User: The target is a glutaredoxin from Bacillota: MEVIMYSNKRCPYCQRAIALLNEKNVKFDIIETSDNPEAFEEIKAKTGWKTVPQIFINGEFVGGFDDINALDKDGKLDIKLGIK
The starting design is a 93-residue minibinder: SNNNGGNGADDEALYDRIVALTREAFASGDEDEVDELIERIAELVAKGGISALERLLKLDLDELAKKYDNPDAVYIISSVYDQARHYLRKLRQ

Computed backbone of the complex, before any changes:
Amino acid sequence: MEVIMYSNKRCPYCQRAIALLNEKNVKFDIIETSDNPEAFEEIKAKTGWKTVPQIFINGEFVGGFDDINALDKDGKLDIKLGIK
Amino acid sequence: SNNNGGNGADDEALYDRIVALTREAFASGDEDEVDELIERIAELVAKGGISALERLLKLDLDELAKKYDNPDAVYIISSVYDQARHYLRKLRQ
């Protein structure tokens, strides 16, 4: 299971997404956009999104904080994370 | 213009201020400017509703940010879009 988040250190929704993943006790990798501008340009082109966070689970783009929060409320996030 | 069709002139001035604050936030990265920007967006939406919000969402903030070479510009862009999404959901209720 691989979880990758494109993030900016100042963004509150990125911090909320981190908190939610920590509550799930899953390990995840953060790509800081201010330190990785070329990688972020590539991800923006791939997803069509220009905001952070951008969250990938096993290579699938699942969205930002609102999206993983909605999955969690529907009982579906644990399934995607492989913890249920 | 001498237009006094009610909210039109006040809304345009507030919109212009939001655009100016966005440029200043891109240039400086100052959190106080981002906080003020967010407060002015709330004010614009309260006055103009969905129409004002749609106008704000038409700004290409990613393109505008390129002029300022701010490595944290995406934080500002995300803050604006997240506020816009928040109000859009409330206005649809």
């Amino acid at each position: 299971m691989e979880v990758i988040m494109y993030s900016n250190k100042r963004c509150p929704y990125c911090q909320r997404a981190i908190a939610l993943l920590n509550e799930k006790n899953v390990k995840f990798d953060i790509i800081e956009t201010s330190d990785n501008p070329e990688a972020f340009e590539e991800i923006k082109a791939k997803t069509g999104w220009k905001t952070v966070p951008q969250i990938f689970i096993n290579g699938e783009f699942v969205g930002g904080f609102d999206d993983i929060n909605a999955l969690d409320k529907d009982g579906k996030l644990d399934i995607k994370l492989g913890i249920k | 213009s001498n237009n006094n069709g009610g909210n039109g002139a006040d809304d345009e001035a507030l919109y212009d201020r939001i655009v100016a604050l966005t440029r200043e936030a891109f240039a400086s990265g100052d959190e106080d400017e981002v906080d003020e920007l967010i407060e002015r967006i709330a004010e614009l939406v309260a006055k103009g509703g969905i129409s004002a919000l749609e106008r704000l969402l038409k700004l290409d903030l990613d393109e505008l940010a390129k002029k300022y070479d701010n490595p944290d510009a995406v934080y500002i862009i995300s803050s604006v879009y997240d506020q816009a999404r928040h109000y859009l959901r409330k206005l649809r209720q």
How does it sit on the target?

Expert: The structures and binding changes here are all computed, not measured in the lab. The binder leans mainly on helix 5, where V74 packs against the target's F40 and V52, Y75 against R10 and C11, S78 and Y81 against T51, and D82 against Y13. S78 also hydrogen-bonds to the backbone of target V52. Around this helix, binder E31 rests on target R10, while binder D60, D62 and D72 form salt bridges with K50, K44 and R10, respectively.

User: Are G29L, Y75F and R89K together expected to increase affinity for the target?

Expert: No; a large decrease is expected, and the starting design stays. Y75F removes the hydroxyl from the ring lying against target R10 and C11. Binder R89 only grazes target D66, and loop residue G29 has no steady contact. The variant cannot be placed reliably, so the contacts leave the loss unexplained.

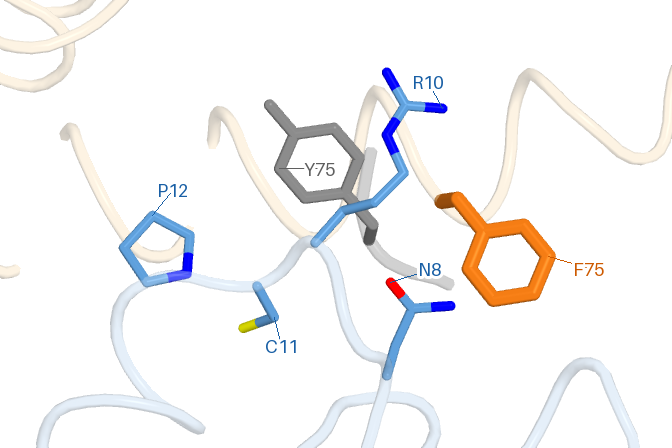
Y75F laid onto the earlier pose, with the old side chain gray, the new one orange, and target N8, R10, C11 and P12 blue. Dashes in these pictures mark polar contacts in a single prediction; the description keeps to bonds found in a majority of the models.

User: Characterise the effect of P71S, Y81E and R89M on binding.

Expert: Unfavourable: predicted binding suffers greatly, and no dependable pose emerges. Y81E swaps the ring covering target T51 for an acid, while binder P71 and R89 only brush the target to begin with. Lost packing is a plausible cause, though it is not isolated.

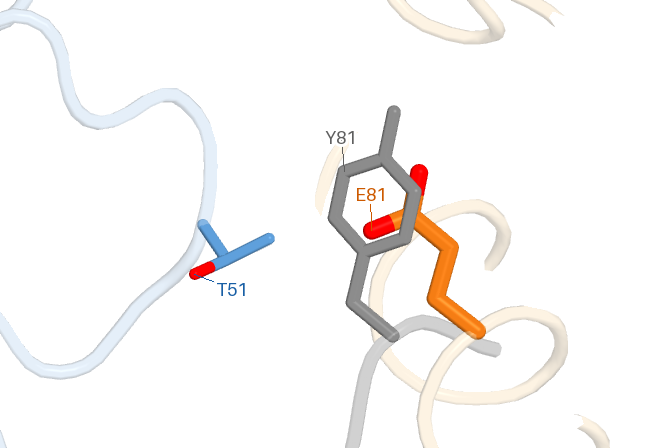
Y81E beside target T51.

User: Do K67Q, I77P and D82Y leave binding intact?

Expert: No, they severely impair predicted binding, leaving the pose uncertain. Binder I77 lightly touches target K50, and proline there could distort helix 5. D82Y may crowd target Y13, while binder K67, in helix 4, has no steady contact to lose.

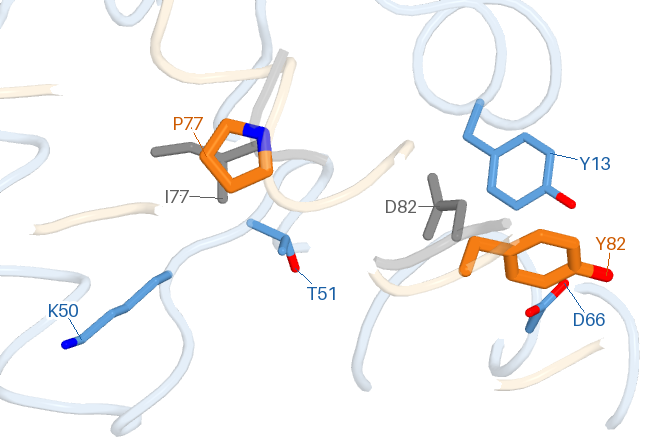
D82Y and I77P laid onto the earlier pose, with target Y13, K50, T51 and D66.

User: Would G29D, A42E and D82N be expected to raise or lower binding?

Expert: Raise it, most likely, making this the best design so far. Binder D29 and E42 make no steady contact. N82 keeps the packing on target Y13 and adds a hydrogen bond to the V52 backbone, perhaps because an amide can donate one where aspartate cannot. Binder R85 also gains contacts with target W49 and T51, and binder H86 a hydrogen bond to D66. No mutation can be credited alone, and all three carry forward.

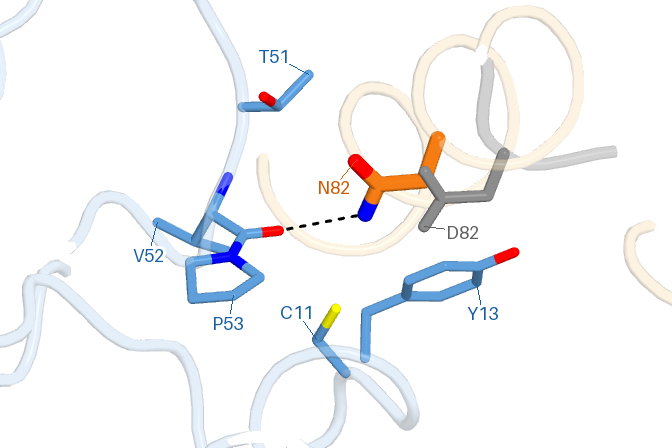
D82N among target C11, Y13, T51, V52 and P53.

User: How would binding shift if the binder took on Q83H?

Expert: It is predicted to strengthen, and the mutation is kept. On helix 5, Q83 hardly reaches target Y13, whereas H83 packs against it. The compact imidazole ring probably suits the tyrosine better than a flexible amide does.

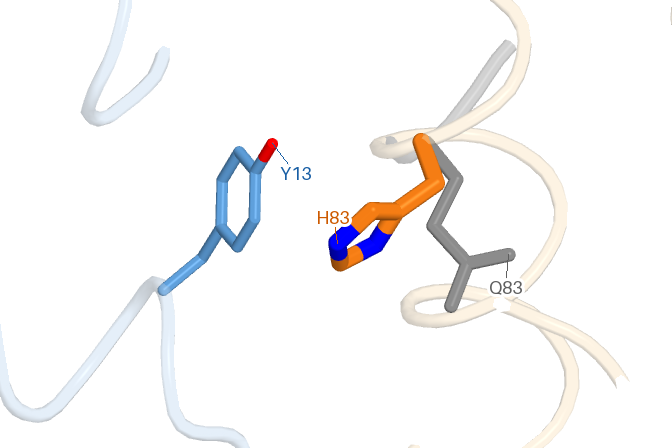
Q83H beside target Y13.

User: Do D62H, Y81R and R85K compromise binding relative to the best design so far?

Expert: Yes, predicted binding falls sharply, with no reliable pose. D62H removes the acid paired with target K44, Y81R replaces a ring against target K50 and T51 with a positive charge, and R85K alters the side chain meeting W49 and T51. Added positive charge near the target's lysines may be the trouble.

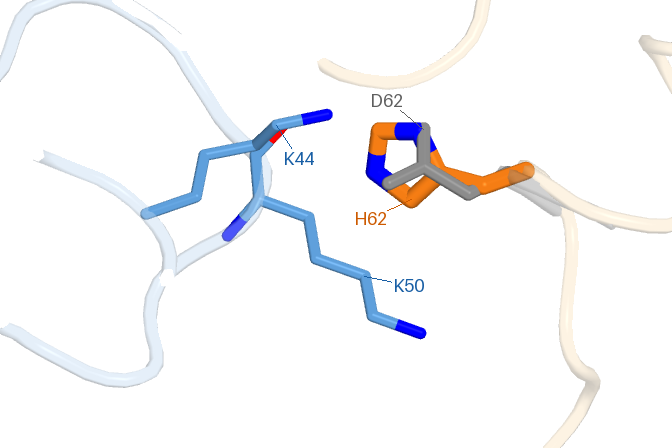
D62H laid onto the earlier pose, with target K44 and K50.

User: Are A13E, S79D and R85N expected to increase affinity?

Expert: Yes, an increase is expected, and all three join the best design so far. N85 gives up the arginine's packing on target W49 and hydrogen bond to T51, so those appear dispensable. Binder D79 now skims target P12 and Y13, and H83 gains a hydrogen bond to Y13. Binder E13, in helix 1, makes no steady contact. A better fit around the target's tyrosine may explain the gain.

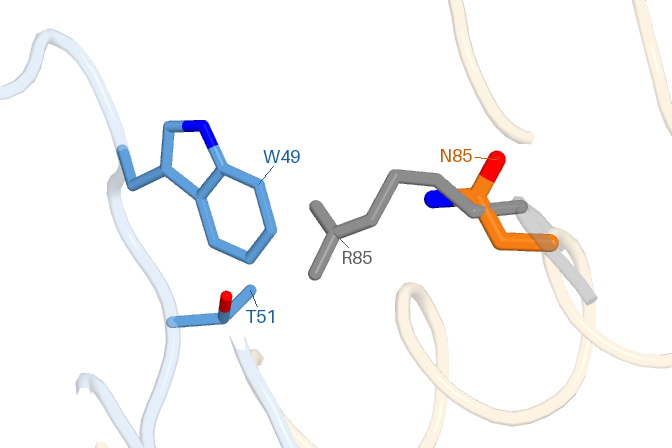
R85N with target W49 and T51.

User: Characterise the effect of V74L, D79A and H83I.

Expert: Unfavourable: modelled binding suffers badly. L74 still meets target F40 and V52 and also reaches T33, but I83 cannot hydrogen-bond to Y13, and A79 loses its light contact. Binder D72 and S78 stop packing on target R10 and V52, respectively, so the larger leucine may be nudging helix 5 out of place.

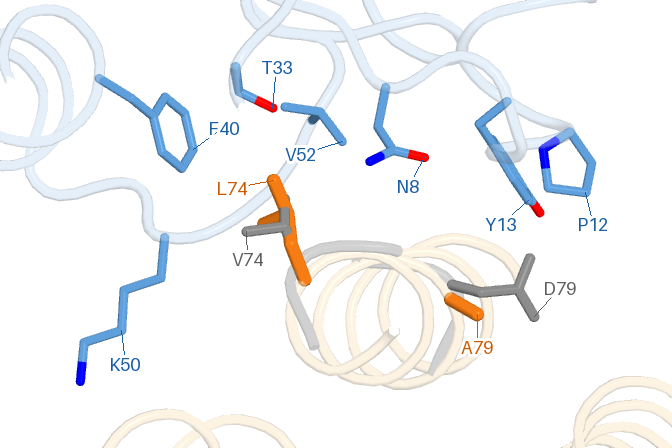
V74L and D79A with target P12, Y13, T33, F40 and V52.

User: Do E31N, I77V and Y81A leave binding intact?

Expert: No, they are predicted to impair it. In helix 2, N31 still packs on and hydrogen-bonds to target R10 but loses the salt bridge. A81 scarcely reaches target T51, and binder position 77 remains marginal. Losing either the charge or the ring could account for the decline.

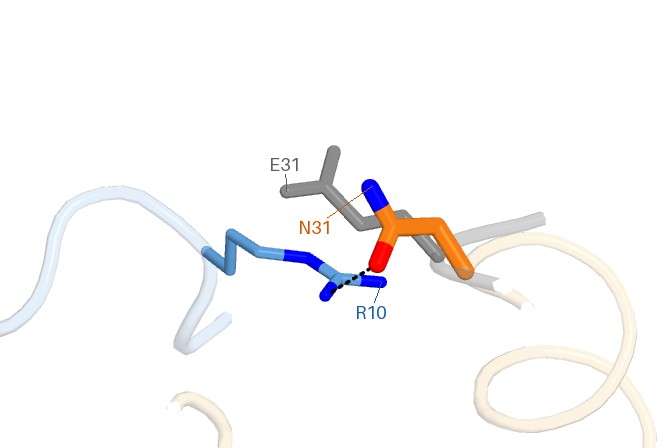
E31N beside target R10.

User: Would E31P, N82A and H83I be expected to raise or lower binding?

Expert: Lower it, most likely by a wide margin, and the predicted placement is unreliable. Proline lacks both the charge and the backbone NH of E31, which holds target R10. N82A and H83I remove the polar groups that bond to target V52 and Y13. Several anchors change at once, so their shares are unclear.

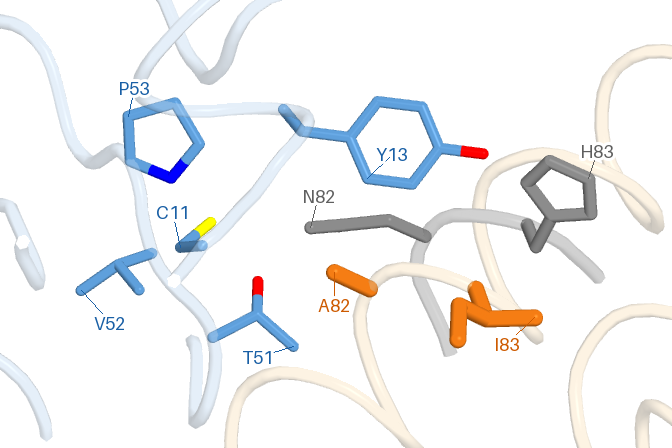
N82A and H83I among target C11, Y13, T51, V52 and P53.

User: How would binding shift with S78H, N82E and H83N?

Expert: It is predicted to weaken greatly, with no settled pose. Binder S78 and N82 both hydrogen-bond to the backbone of target V52, where a bulky histidine or a longer, charged glutamate may not fit. H83N also removes the ring bonded to target Y13.

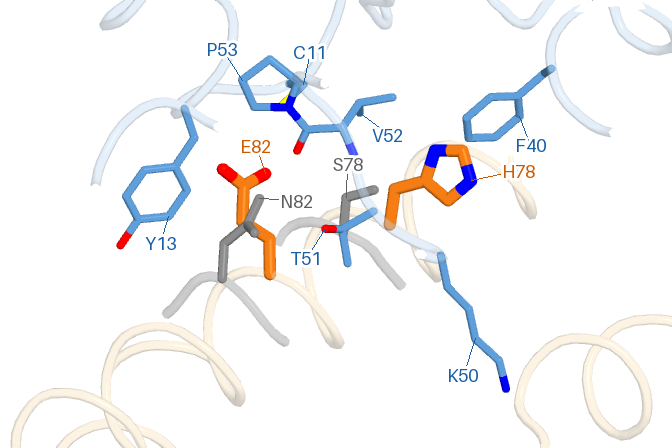
N82E and S78H with target Y13, T51, V52 and P53.

User: Do S1G, A9D and I77A compromise binding?

Expert: Yes, heavily, according to the prediction. Binder positions 1 and 9 have no steady contact before or after. A77 loses a glancing contact with target K50, and neighbouring S78 stops packing on target V52. Isoleucine may help seat helix 5, but these small changes do not fully explain the drop.

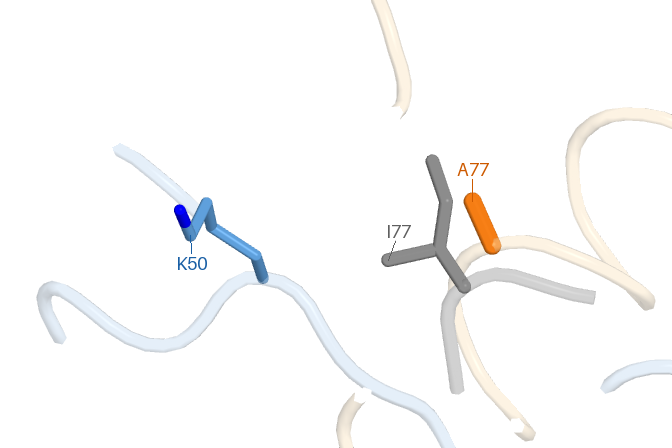
I77A near target K50.

User: Are E31Q, D35W and D62E expected to increase affinity?

Expert: No; a large decrease is expected, and the binder cannot be positioned with confidence. E31 and D35, both on helix 2, form salt bridges with target R10, and this step neutralises both. That seems a likelier cause than D62E, which keeps its charge near target K44 and K50, but the effects are not separated.

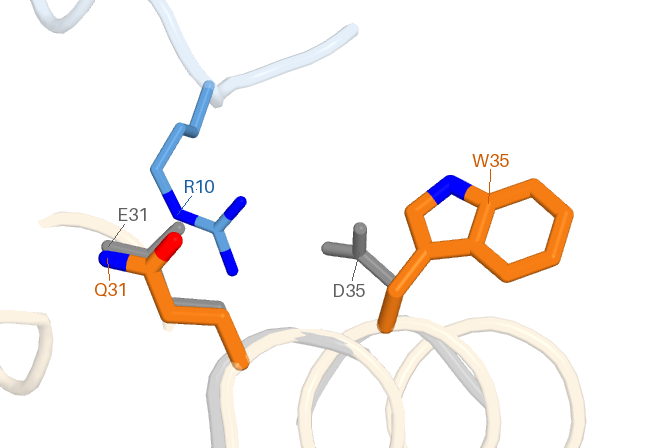
D35W and E31Q laid onto the earlier pose, with target R10.

User: Characterise the effect of H83Y.

Expert: Unfavourable: predicted binding suffers greatly. Y83 packs on target Y13 without histidine's hydrogen bond. Binder N82, H86 and R89 gain packing, but D72, V74 and Y75 lose theirs on target R10, V52 and C11, respectively. The larger ring may tip helix 5, favouring one end at the other's expense.

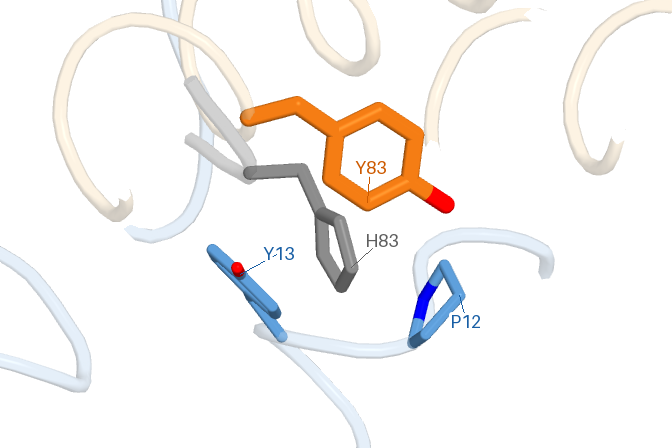
H83Y with target P12 and Y13.

User: Does V74Y leave binding intact?

Expert: No, it severely impairs modelled binding, and no trustworthy pose remains. Valine nestles against target F40 and V52, a hydrophobic spot that probably lacks room for tyrosine. The earlier step containing leucine is consistent with a size limit.

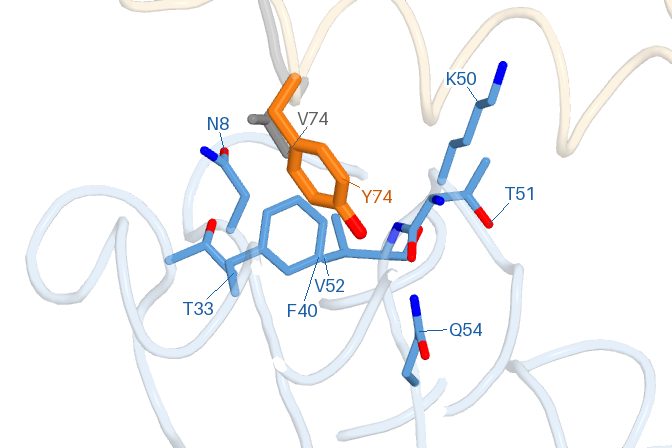
V74Y laid onto the earlier pose, with target T33, F40 and V52.

User: Would S78W be expected to raise or lower binding?

Expert: Lower it, and the predicted fall is steep. W78 loses serine's hydrogen bond to target V52 and spreads across N8, R10, C11 and P12. The binder shifts, gaining contacts with target K50, Y13 and W49 but breaking the hold of its E31 on R10. The indole seems too large for the original seating.

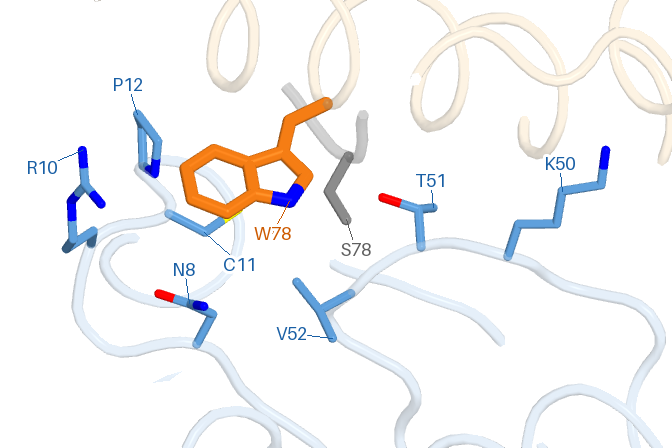
S78W among target N8, R10, C11, P12 and V52.

User: How would binding shift if the binder took on S78Y?

Expert: It is expected to weaken sharply, with no clear pose. Serine sits close against target T51 and V52. Tyrosine also carries a hydroxyl, but its ring probably holds it too far out to make the same backbone hydrogen bond.

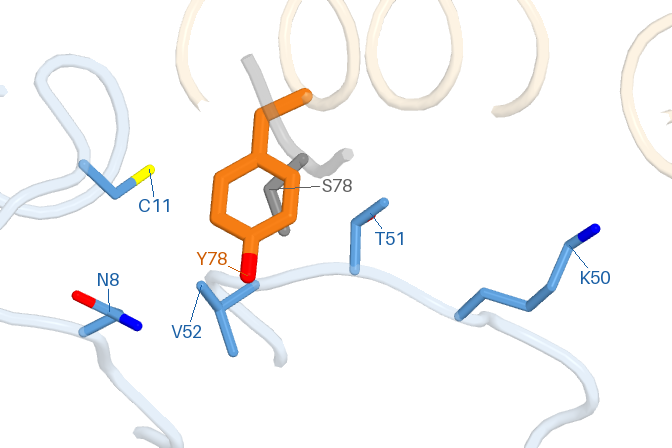
S78Y with target N8, C11, K50, T51 and V52.

User: Does Y75D compromise binding relative to the best design so far?

Expert: Yes, the predicted loss is large. Y75 covers target R10, C11 and P12, whereas D75 packs on and hydrogen-bonds to N8 instead. Packing grows farther along helix 5, but binder E31 and D72 lose some contact with target R10, and V74 with V52. A short acid apparently cannot replace the ring's broad surface.

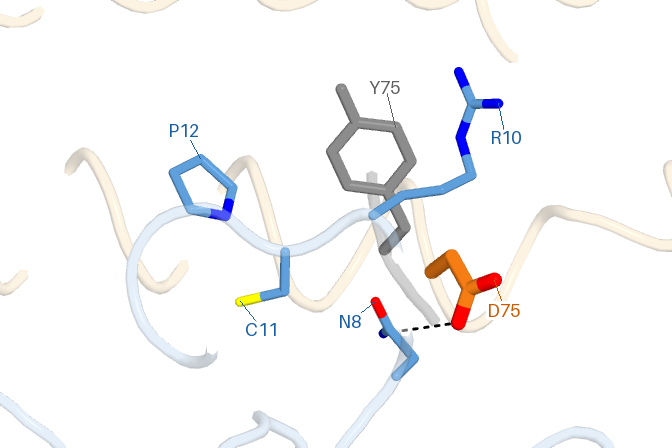
Y75D with target N8, R10, C11 and P12.

User: Which design is best overall?

Expert: The one carrying A13E, G29D, A42E, S79D, D82N, Q83H and R85N, which has a confidently modelled interface and is predicted to bind far better than the start: SNNNGGNGADDEELYDRIVALTREAFASDDEDEVDELIERIEELVAKGGISALERLLKLDLDELAKKYDNPDAVYIISDVYNHANHYLRKLRQ

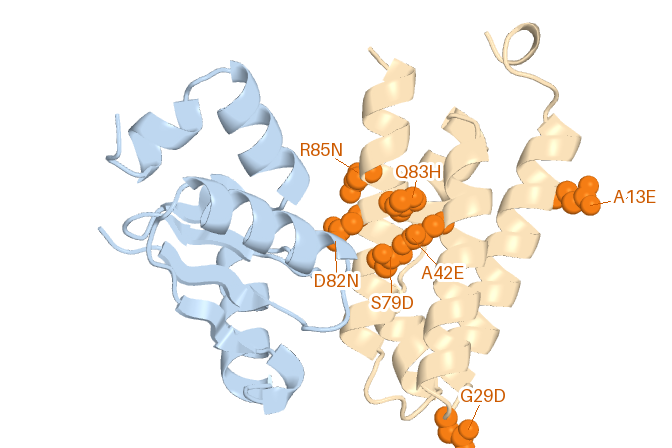
The whole final complex, with the target pale blue, the binder pale orange and side chains that differ from the start as orange spheres.

User: What does this target want from a binder?

Expert: The predictions favour a closely seated helix, with a small serine at 78 and a neutral asparagine at 82 hydrogen-bonding to the backbone of target V52. Around them, they favour valine at 74 against target F40 and V52, tyrosine at 75 over R10, C11 and P12, and histidine at 83 against Y13. Keeping binder I77 and Y81 also looks useful, though, as with N82, the evidence comes from combined mutations.

Complementary charges frame the helix: binder E31, D35 and D72 surround target R10, and binder D60 pairs with K50, while binder H86 and R89 meet target D66 and D67. The predictions argue against bulky residues at 74 and 78, tyrosine at 83, aspartate at 75 and, less directly, proline within helix 5 or removing the acids around target R10. New contacts tend not to pay when they displace these anchors.